Substitutions in a nanobody against a Rhizoctonia solani peptidase C14 caspase domain-containing protein

Target sequence: MTWPDSGGKSMTLKGAVEDRPNAQTFLNNFTPGIRVEPLKNARREEIEAQIRKIQDDPPPLAVVYFQGHGEPGYGDLKYITDDRKEDGTLEGLTNQDMLRMFSKVNTRTTSMVITDFCYSGNLFRLQYCLNLTPDGNGFHWLETTEWKEDNKTGPKYRVASPMLHVAGSLEWQETFETRSRGGYLTNTLAKLQPSSLPTFLYQLRQGVDGHMKDAKTHRTKPLRQDATQVPQIFCSFKLPLDDDGIFTQLYPAIDEHVLSES

Starting nanobody, numbered sequentially: QVQLQESGGGLVQAGGSLRLSCAVSGIIFDDYTLYWYRQAPGKQRELVAIIYVLGFKSYADSAKGRFTISRDNTKNTVYLQMDNLKPEDTAVYYCNALSPDDQYWGQGTQVTVSS

Predicted structure:
């Protein structure tokens, strides 16, 4: 996905050209035969319409892949869409917009949502995060701060359906890309094979870290030495961590349906 | 008219067990994710357990290993089996049903655990 030019200022994601083939490779490896409906330069209404299709004709599994830009604190936008104000000001989806849209996903659909954009974090405020154990030798599920806080305050929107969320970064982190590789999260995902969830997250982090290290040694335009990107996994429930068939656990006997990036 | 009616609360000594039930009418029960919440005096409401339509379950850390949520779609009832009860489990327990379009709460049932 790319950001289009607006009003005499240009905001072009050079890596976006590579992201579509990489996302398709990931989906082919992890959900072979799944139908993909891409949305390029999607407006809010187009994204909402796709989510409404999931509500109206619910598949057993929906995979939703967001690629693009996030912009924290710029009018509270989390994901930049193709919408523009009359003066060319960027528009998009806030955290609450994303929560509201996914709160409408049917309870009989399991969703896997991948957010390859800056500052995504635990966007859907899911109960569990997959964390390294204190000794660094494994992973375990920990209850998230967002979930604990929401149970105290009663959030306006909550996702009622089961969800697995692969976030490209922590809430305060950017995601990164290069022209030749596309987004580092999406590029790495294209190289992975199905595995247990801990192995998947470990390999995802190692691949993204490798891209970061290469970018920091670039001869002409090195990436900032203090830049970091740490992919995260959140889930509504505790998936078994010793099971190599994590995607089977999501939909063990039901037809697959997939929505791709917007 | 939608009704969520909790039952099975009461007074029990520490280490004991209770089974809460929430009978639900007026909705298509099978389409809802079911929750148990609790609220102790002077505290905010907190989540205890969740059971999703597809059968996945989640528990608050405070309930892990002691409480079990289950549902019986033929009786339109969600249950909370509470074992090895502690005085800090004393609270009003509420059931809650959630779908994309609707959310409903029960009136609550008192659980009191004496030391």
């Amino acid at each position: 996905m790319t950001w289009p030019d607006s009003g005499g200022k240009s905001m072009t994601l050079k890596g976006a050209v590579e992201d579509r083939p990489n996302a398709q490779t990931f989906l082919n490896n992890f959900t072979p035969g799944i139908r993909v409906e891409p949305l390029k330069n999607a407006r809010r209404e187009e994204i909402e319409a796709q989510i409404r299709k999931i509500q109206d004709d619910p598949p057993p599994l929906a995979v939703v892949y967001f690629q693009g830009h996030g912009e924290p604190g710029y009018g509270d936008l989390k994901y930049i869409t193709d919408d523009r104000k009359e003066d060319g000001t960027l528009e998009g989806l806030t955290n609450q917009d994303m929560l509201r849209m996914f709160s409408k996903v049917n309870t009989r659909t399991t969703s896997m949502v991948i957010t390859d954009f800056c500052y995504s974090g635990n966007l859907f405020r899911l109960q569990y995060c997959l964390n390294l154990t204190p000794d660094g030798n494994g992973f375990h599920w920990l209850e998230t701060t967002e979930w604990k806080e929401d149970n105290k305050t009663g959030p306006k929107y909550r996702v009622a359906s089961p969800m697995l969320h692969v976030a490209g970064s922590l809430e305060w982190q950017e995601t990164f890309e290069t022209r030749s590789r596309g987004g580092y999260l999406t590029n790495t995902l294209a190289k992975l094979q199905p595995s247990s969830l801990p192995t998947f997250l470990y390999q995802l982090r190692q691949g993204v870290d490798g891209h970061m290290k290469d970018a920091k040694t670039h001869r002409t335009k090195p990436l900032r030495q203090d830049a970091t990107q740490v992919p995260q996994i959140f889930c509504s429930f505790k998936l078994p961590l010793d099971d190599d068939g994590i995607f089977t656990q999501l939909y063990p006997a039901i037809d697959e349906h997939v929505l791709s990036e917007s | 008219q939608v009704q969520l009616q909790e039952s099975g609360g009461g007074l029990v000594q520490a280490g004991g067990s209770l089974r809460l039930s929430c009978a639900v009418s007026g909705i298509i029960f099978d389409d809802y994710t079911l929750y148990w919440y609790r609220q102790a005096p002077g505290k905010q409401r907190e989540l205890v357990a969740i059971i999703y339509v597809l059968g996945f379950k989640s528990y608050a850390d405070s309930a892990k290993g002691r409480f079990t949520i289950s549902r019986d779609n033929t009786k339109n009832t969600v249950y909370l089996q509470m074992d090895n009860l502690k005085p800090e489990d004393t609270a009003v327990y509420y059931c809650n049903a959630l779908s994309p379009d609707d959310q409903y709460w029960g009136q609550g049932t008192q659980v009191t655990v004496s030391s």

Every structure and binding outcome described here is computed rather than measured.

1. The first candidate changes nanobody leucine 34 to phenylalanine, tyrosine 52 to phenylalanine, serine 99 to aspartate and proline 100 to glycine. In CDR2, Tyr52 lies against target Ala160, Ser161, Pro162 and Ser236; in CDR3, Pro100 meets target Lys104. Predicted binding is much weaker than for the parent, the best design so far. No reliable complex emerges, and no single substitution can be blamed.

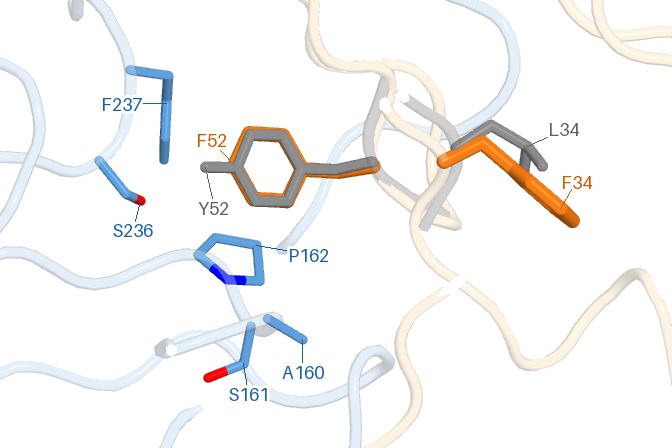
Tyrosine 52 and leucine 34 to phenylalanine near target Ala160, Pro162 and Phe237, with old side chains gray, new ones orange and target residues blue. Each close-up shows one of several predicted models, with close polar atoms joined by dashes; the text follows the consensus of the predictions, so the two can differ.

2. Tyrosine 52 to asparagine alters the same contact alone. Predicted affinity falls sharply, and the binding mode becomes uncertain. A small polar amide probably cannot replace the ring's broad contact around target Pro162.

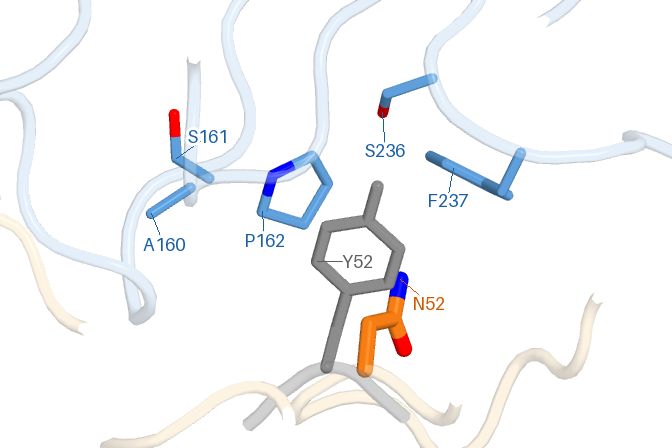
Tyrosine 52 to asparagine, with target Ala160, Pro162 and Ser236.

3. Tyrosine 35 to tryptophan joins tyrosine 52 to phenylalanine, leucine 54 to phenylalanine and proline 100 to valine. Tyr35 in CDR1 grazes target residues 158–160, while Leu54 rests on target Arg108. The candidate is predicted to bind much worse. Crowding by the larger rings is possible, but there is no dependable structure to show it.

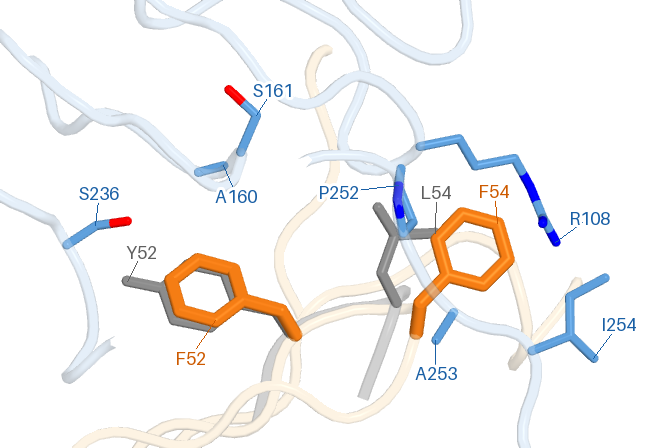
Tyrosine 52 and leucine 54 to phenylalanine, with target Arg108, Ala160 and Pro252.

4. Next come aspartate 30 to leucine, tyrosine 35 to lysine and phenylalanine 56 to tyrosine. Asp30 has a backbone hydrogen bond with target Arg108, and Phe56 sits against target Pro162 and Phe237. Predicted binding is far weaker, with no settled orientation. Placing lysine near target Arg158, or a hydroxyl in a nonpolar patch, could be costly.

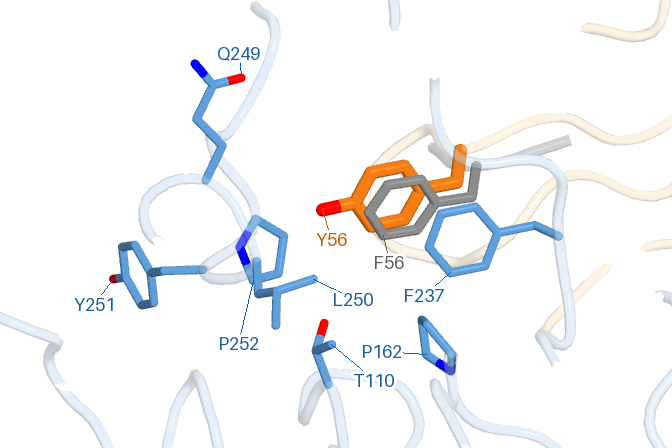
Phenylalanine 56 to tyrosine, with target Pro162, Phe237 and Leu250.

5. Leucine 54 to proline replaces a CDR2 side chain that leans on target Arg108. Predicted affinity rises greatly, and this candidate becomes the parent. Pro54 contacts target Pro162 and forms a backbone hydrogen bond with target Ile254. Nanobody Asn73 gains a hydrogen bond to target His257, while Asp30 loses its bond to Arg108. Proline's restricted backbone may hold the loop in a shape that fits this surface.

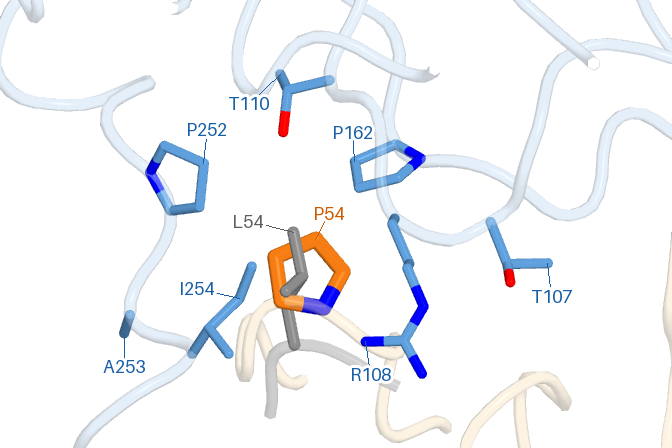
Leucine 54 to proline, with target Arg108, Pro162 and Ile254.

6. This candidate combines tyrosine 35 to aspartate, tyrosine 52 to arginine, serine 58 to asparagine and proline 100 to leucine. In the parent, Ser58 hydrogen-bonds to target Gln127 and Tyr128, and Tyr52 still covers target Pro162. It is predicted to bind far worse and cannot be placed reliably. Losing the ring at 52 is a plausible cause, as in candidate 2.

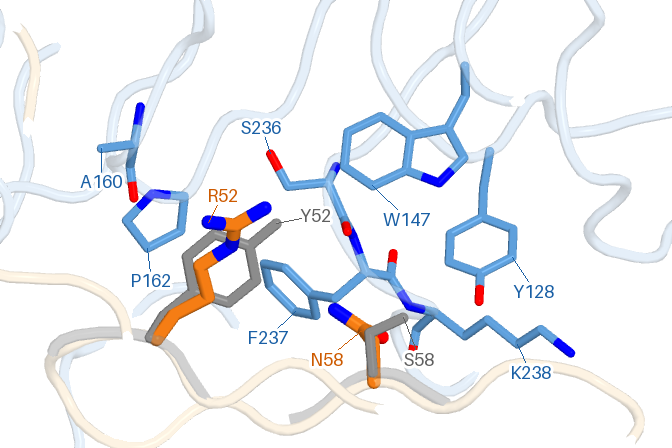
Tyrosine 52 to arginine and serine 58 to asparagine, overlaid on the parent's pose near target Tyr128, Pro162 and Lys238.

7. Tyrosine 52 to phenylalanine, by itself, removes the hydroxyl from the ring beside target Ala160 and Pro162. Predicted binding is weaker. Phe52 keeps the old contacts and adds target Phe237, but the bonds to target Ile254 and His257 disappear, as does a contact between Pro100 and target Gln55. The hydroxyl may subtly influence how this parent sits.

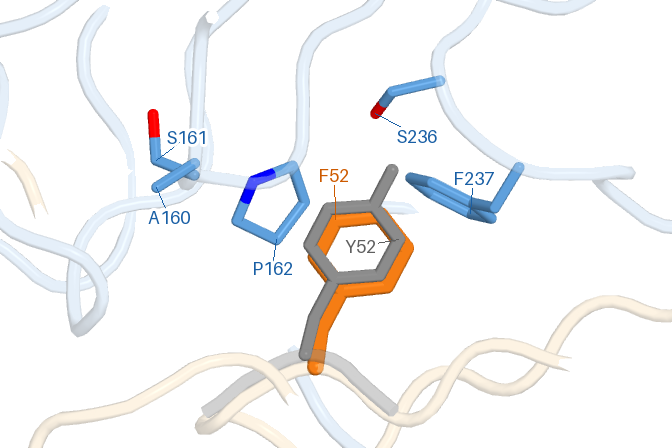
Tyrosine 52 to phenylalanine, with target Pro162, Ser236 and Phe237.

8. Tyrosine 59 to leucine changes a CDR2 residue whose backbone hydrogen-bonds to target Tyr128. Predicted affinity is essentially unchanged, and the parent is kept. Leu59 preserves the bond, which needs no particular side chain. The bonds to target Ile254 and His257 vanish here too, so their loss alone hardly explains candidate 7.

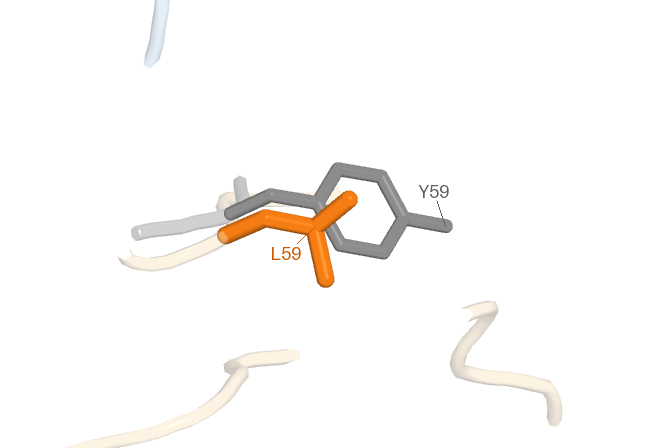
Tyrosine 59 to leucine, with no target residue near enough to draw.

9. Aspartate 30 to alanine accompanies aspartate 31 to tyrosine, tyrosine 35 to arginine and serine 99 to tryptophan. Asp31 in CDR1 forms a salt bridge with target Arg108 and a backbone hydrogen bond with target Thr107; the others touch only lightly. Predicted affinity drops steeply, leaving no trustworthy complex. Removing acids and adding arginine probably suits this arginine-bearing surface poorly.

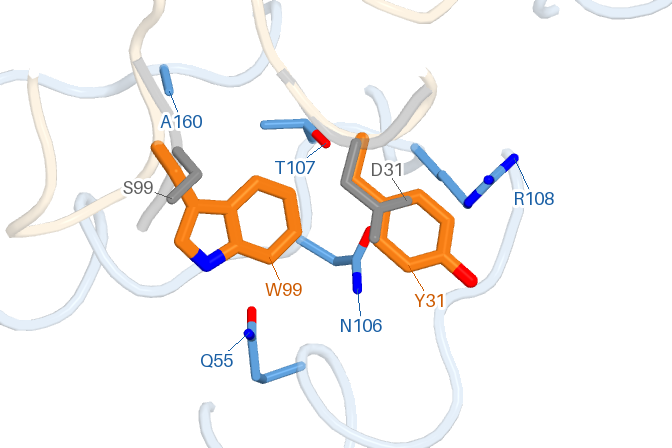
Serine 99 to tryptophan and aspartate 31 to tyrosine, overlaid on the parent's pose near target Thr107 and Arg108.

10. The substitutions are tyrosine 52 to glutamate, valine 53 to alanine and proline 100 to phenylalanine. Beside the Tyr52 contact, Val53 lies against target Thr107 and Arg108, and Pro100 against target Gln55 and Lys104. Predicted binding is much weaker, and the arrangement is unresolved. Stripping nonpolar surface from adjacent CDR2 positions may be responsible.

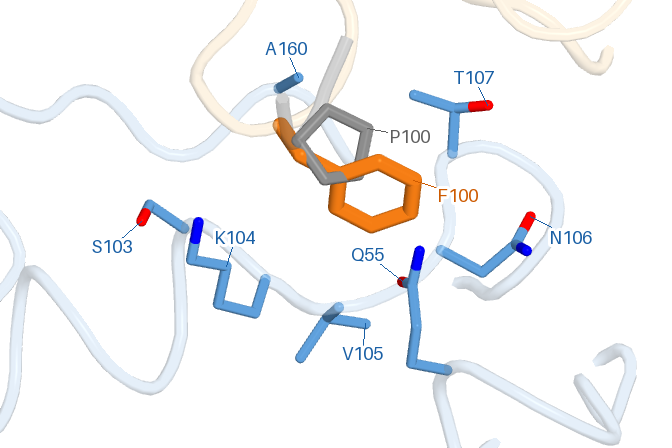
Proline 100 to phenylalanine, overlaid on the parent's pose near target Gln55 and Lys104.

11. Leucine 34 to methionine comes with tyrosine 52 to phenylalanine, serine 58 to aspartate and glutamine 103 to glutamate. Tyr52 covers target Pro162 and Ser58 bonds to target Gln127 and Tyr128, while Leu34 and Gln103 make no lasting contact. The candidate is predicted to bind better and becomes the parent. Asp58 retains the Tyr128 bond and engages target Lys238 through a salt bridge and a hydrogen bond to its backbone. Glu103 in CDR3 pairs with target Arg158, and the backbone bond of Tyr59 moves to Lys238. Since Phe52 alone was unfavorable, the new charge pairs are the likelier explanation, although neither is isolated.

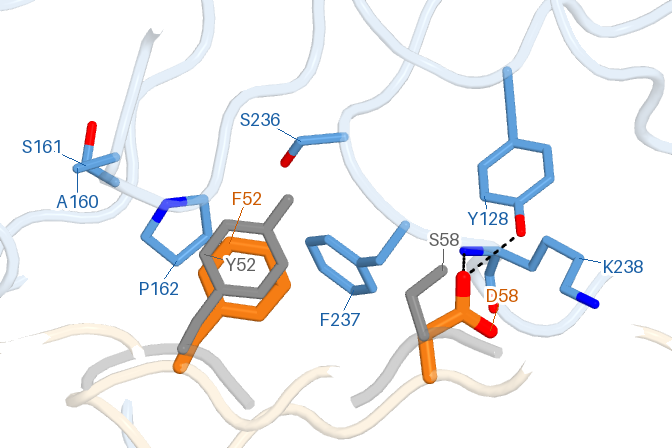
Tyrosine 52 to phenylalanine and serine 58 to aspartate, with target Tyr128, Phe237 and Lys238.

12. Isoleucine 28 to threonine, aspartate 31 to glutamate and serine 99 to asparagine follow. Asp31 pairs with target Arg108, Ser99 brushes target Thr107 and Ala160, and Ile28 has no stable partner. Predicted binding is about the same, so the parent stays. Glu31 keeps the backbone bond to Thr107 but loses the salt bridge, suggesting that this bridge is dispensable here.

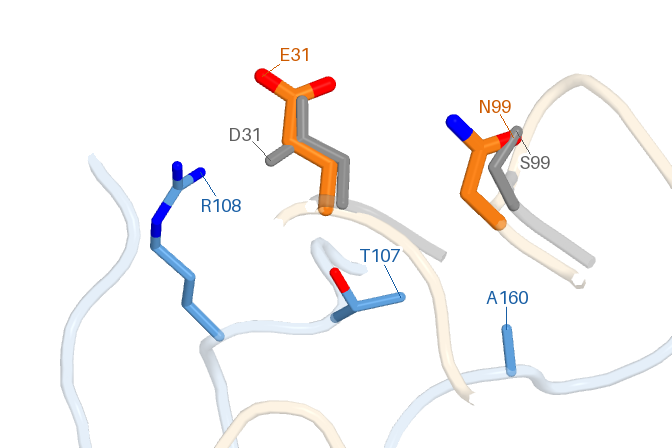
Aspartate 31 to glutamate and serine 99 to asparagine, with target Thr107, Arg108 and Ala160.

13. Isoleucine 28 to threonine is now paired with isoleucine 50 to threonine and tyrosine 59 to leucine. Ile50 in CDR2 only skims target Gln127 and Ser236, and Tyr59 reaches target Lys238 through its backbone. Predicted affinity rises, and all three substitutions are carried forward. Neither threonine contacts the target steadily, Leu59 keeps the backbone bond, and Asp58 now also rests against target Tyr128. The smaller Thr50 might let CDR2 settle, but the contacts do not clearly explain the gain.

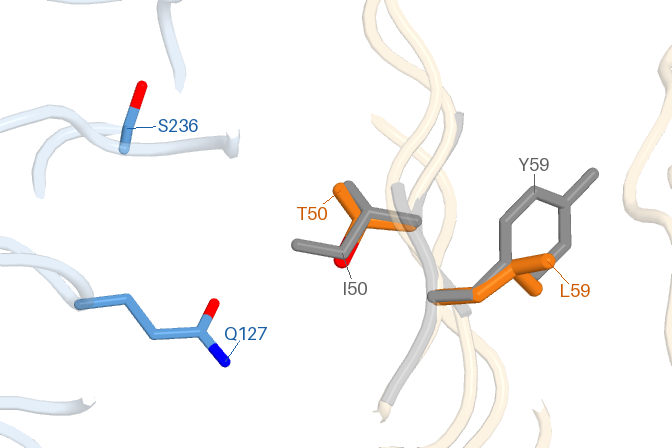
Tyrosine 59 to leucine and isoleucine 50 to threonine, with target Gln127 and Ser236.

14. This candidate carries tyrosine 32 to phenylalanine, tyrosine 35 to asparagine, proline 100 to valine and aspartate 101 to arginine. Tyr32 grazes target Thr107, Tyr35 grazes target residues 158–160, and Pro100 meets target Lys104. Predicted binding is far weaker. Val100 keeps its contact, but Asn35 loses touch, Pro54 leaves target Arg108, and framework Tyr37 and Arg45 lose hydrogen bonds to target Arg158 and Asn151. Tyr35 may support these framework contacts, and the added positive charge may also be unfavorable.

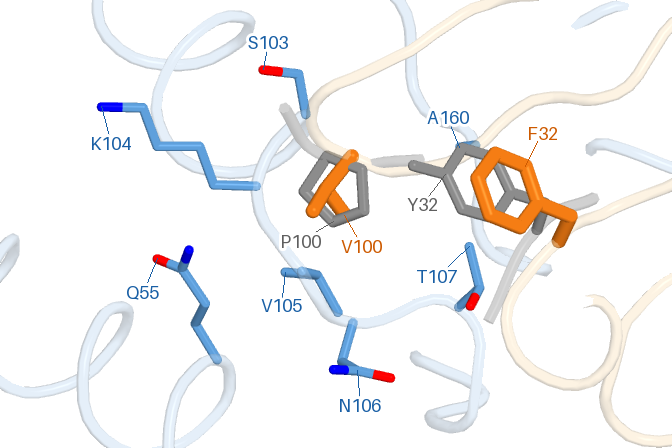
Proline 100 to valine and tyrosine 32 to phenylalanine, with target Lys104 and Thr107.

15. Threonine 33 to lysine is combined with aspartate 58 to serine, serine 99 to asparagine and proline 100 to alanine. Thr33 hydrogen-bonds to the backbone of target Ala160, and Asp58 engages target Tyr128, Phe237 and Lys238. The candidate is predicted to bind much worse, with no well-defined complex. Disturbing both polar anchors is a likely reason.

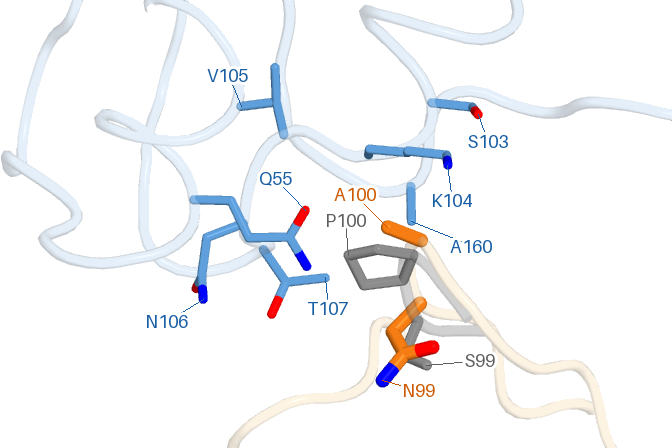
Proline 100 to alanine and serine 99 to asparagine, overlaid on the parent's pose near target Lys104 and Thr107.

16. Aspartate 31 to glutamate joins valine 53 to leucine, asparagine 96 to phenylalanine and proline 100 to methionine. Asp31 and Val53 contact target Thr107 and Arg108, Asn96 brushes target Arg158, and Pro100 meets target Lys104. Predicted affinity falls. Met100 also reaches target Val105 and Asn106, but the salt bridge at 31 and the Tyr37 bond to Arg158 are lost. Bulky Phe96 may disturb that arginine's surroundings.

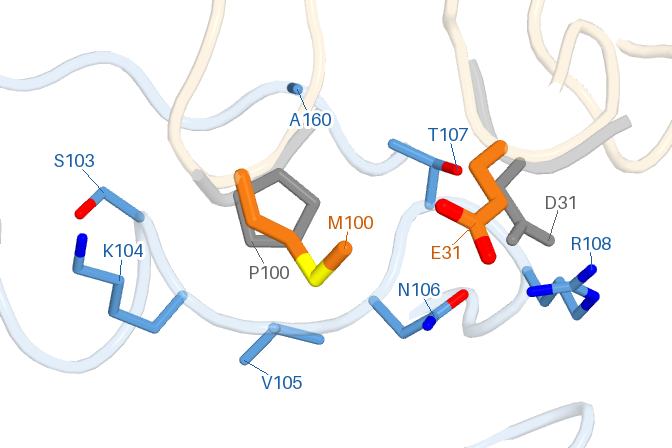
Proline 100 to methionine and aspartate 31 to glutamate, with target Lys104, Asn106 and Arg108.

17. Aspartate 30 to glutamate, aspartate 31 to asparagine and phenylalanine 52 to arginine are made together. Asp31 pairs with target Arg108, and Phe52 lies against target Ser161, Pro162, Ser236 and Phe237. Predicted binding is much weaker, and the nanobody's placement is uncertain. The result fits every other candidate lacking an aromatic ring at 52.

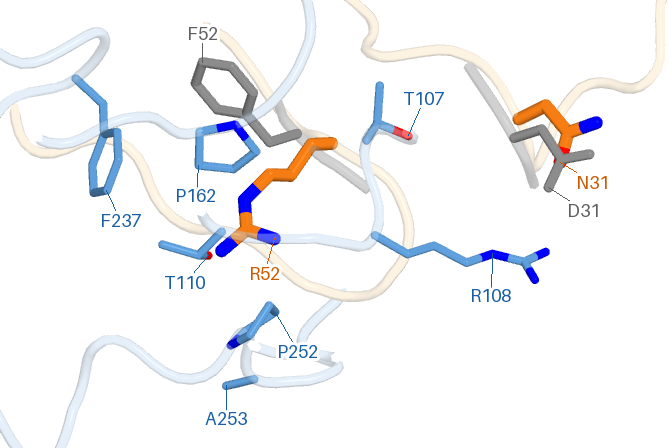
Phenylalanine 52 to arginine and aspartate 31 to asparagine, with target Arg108, Pro162 and Phe237.

The best design is candidate 13, which accumulates the substitutions of candidates 5, 11 and 13. It is predicted to bind far better than the starting nanobody, with a confidently modelled interface.

Final sequence: QVQLQESGGGLVQAGGSLRLSCAVSGITFDDYTMYWYRQAPGKQRELVATIFVPGFKDLADSAKGRFTISRDNTKNTVYLQMDNLKPEDTAVYYCNALSPDDEYWGQGTQVTVSS

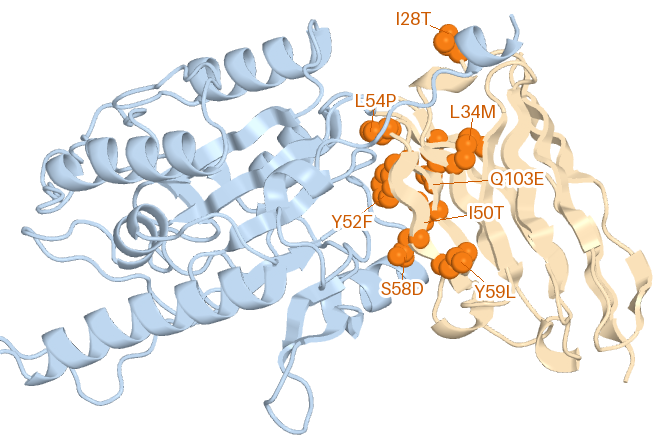
The final complex, with the target pale blue, the nanobody pale orange and side chains differing from the start as orange spheres.

The predictions favor a nanobody whose CDR2 covers the target surface around Pro162 and Phe237, using an aromatic ring at 52, valine at 53, proline at 54 and phenylalanine at 56. Evidence is most direct for positions 52 and 54. Around this core, they favor acidic side chains facing the target's basic residues: Asp58 and Asp61 near Lys238, Glu103 at Arg158 and, less critically, Asp31 at Arg108. Hydrogen bonds from Thr33 to target Ala160 and from Tyr37 to target Arg158 appear worth preserving, while position 59 accepts tyrosine or leucine because it acts through its backbone.

The predictions disfavor nonaromatic residues at 52. Candidates that replace Tyr35 or Pro100, or add lysine or arginine, also all have weaker predicted binding, although those substitutions were only examined in combination.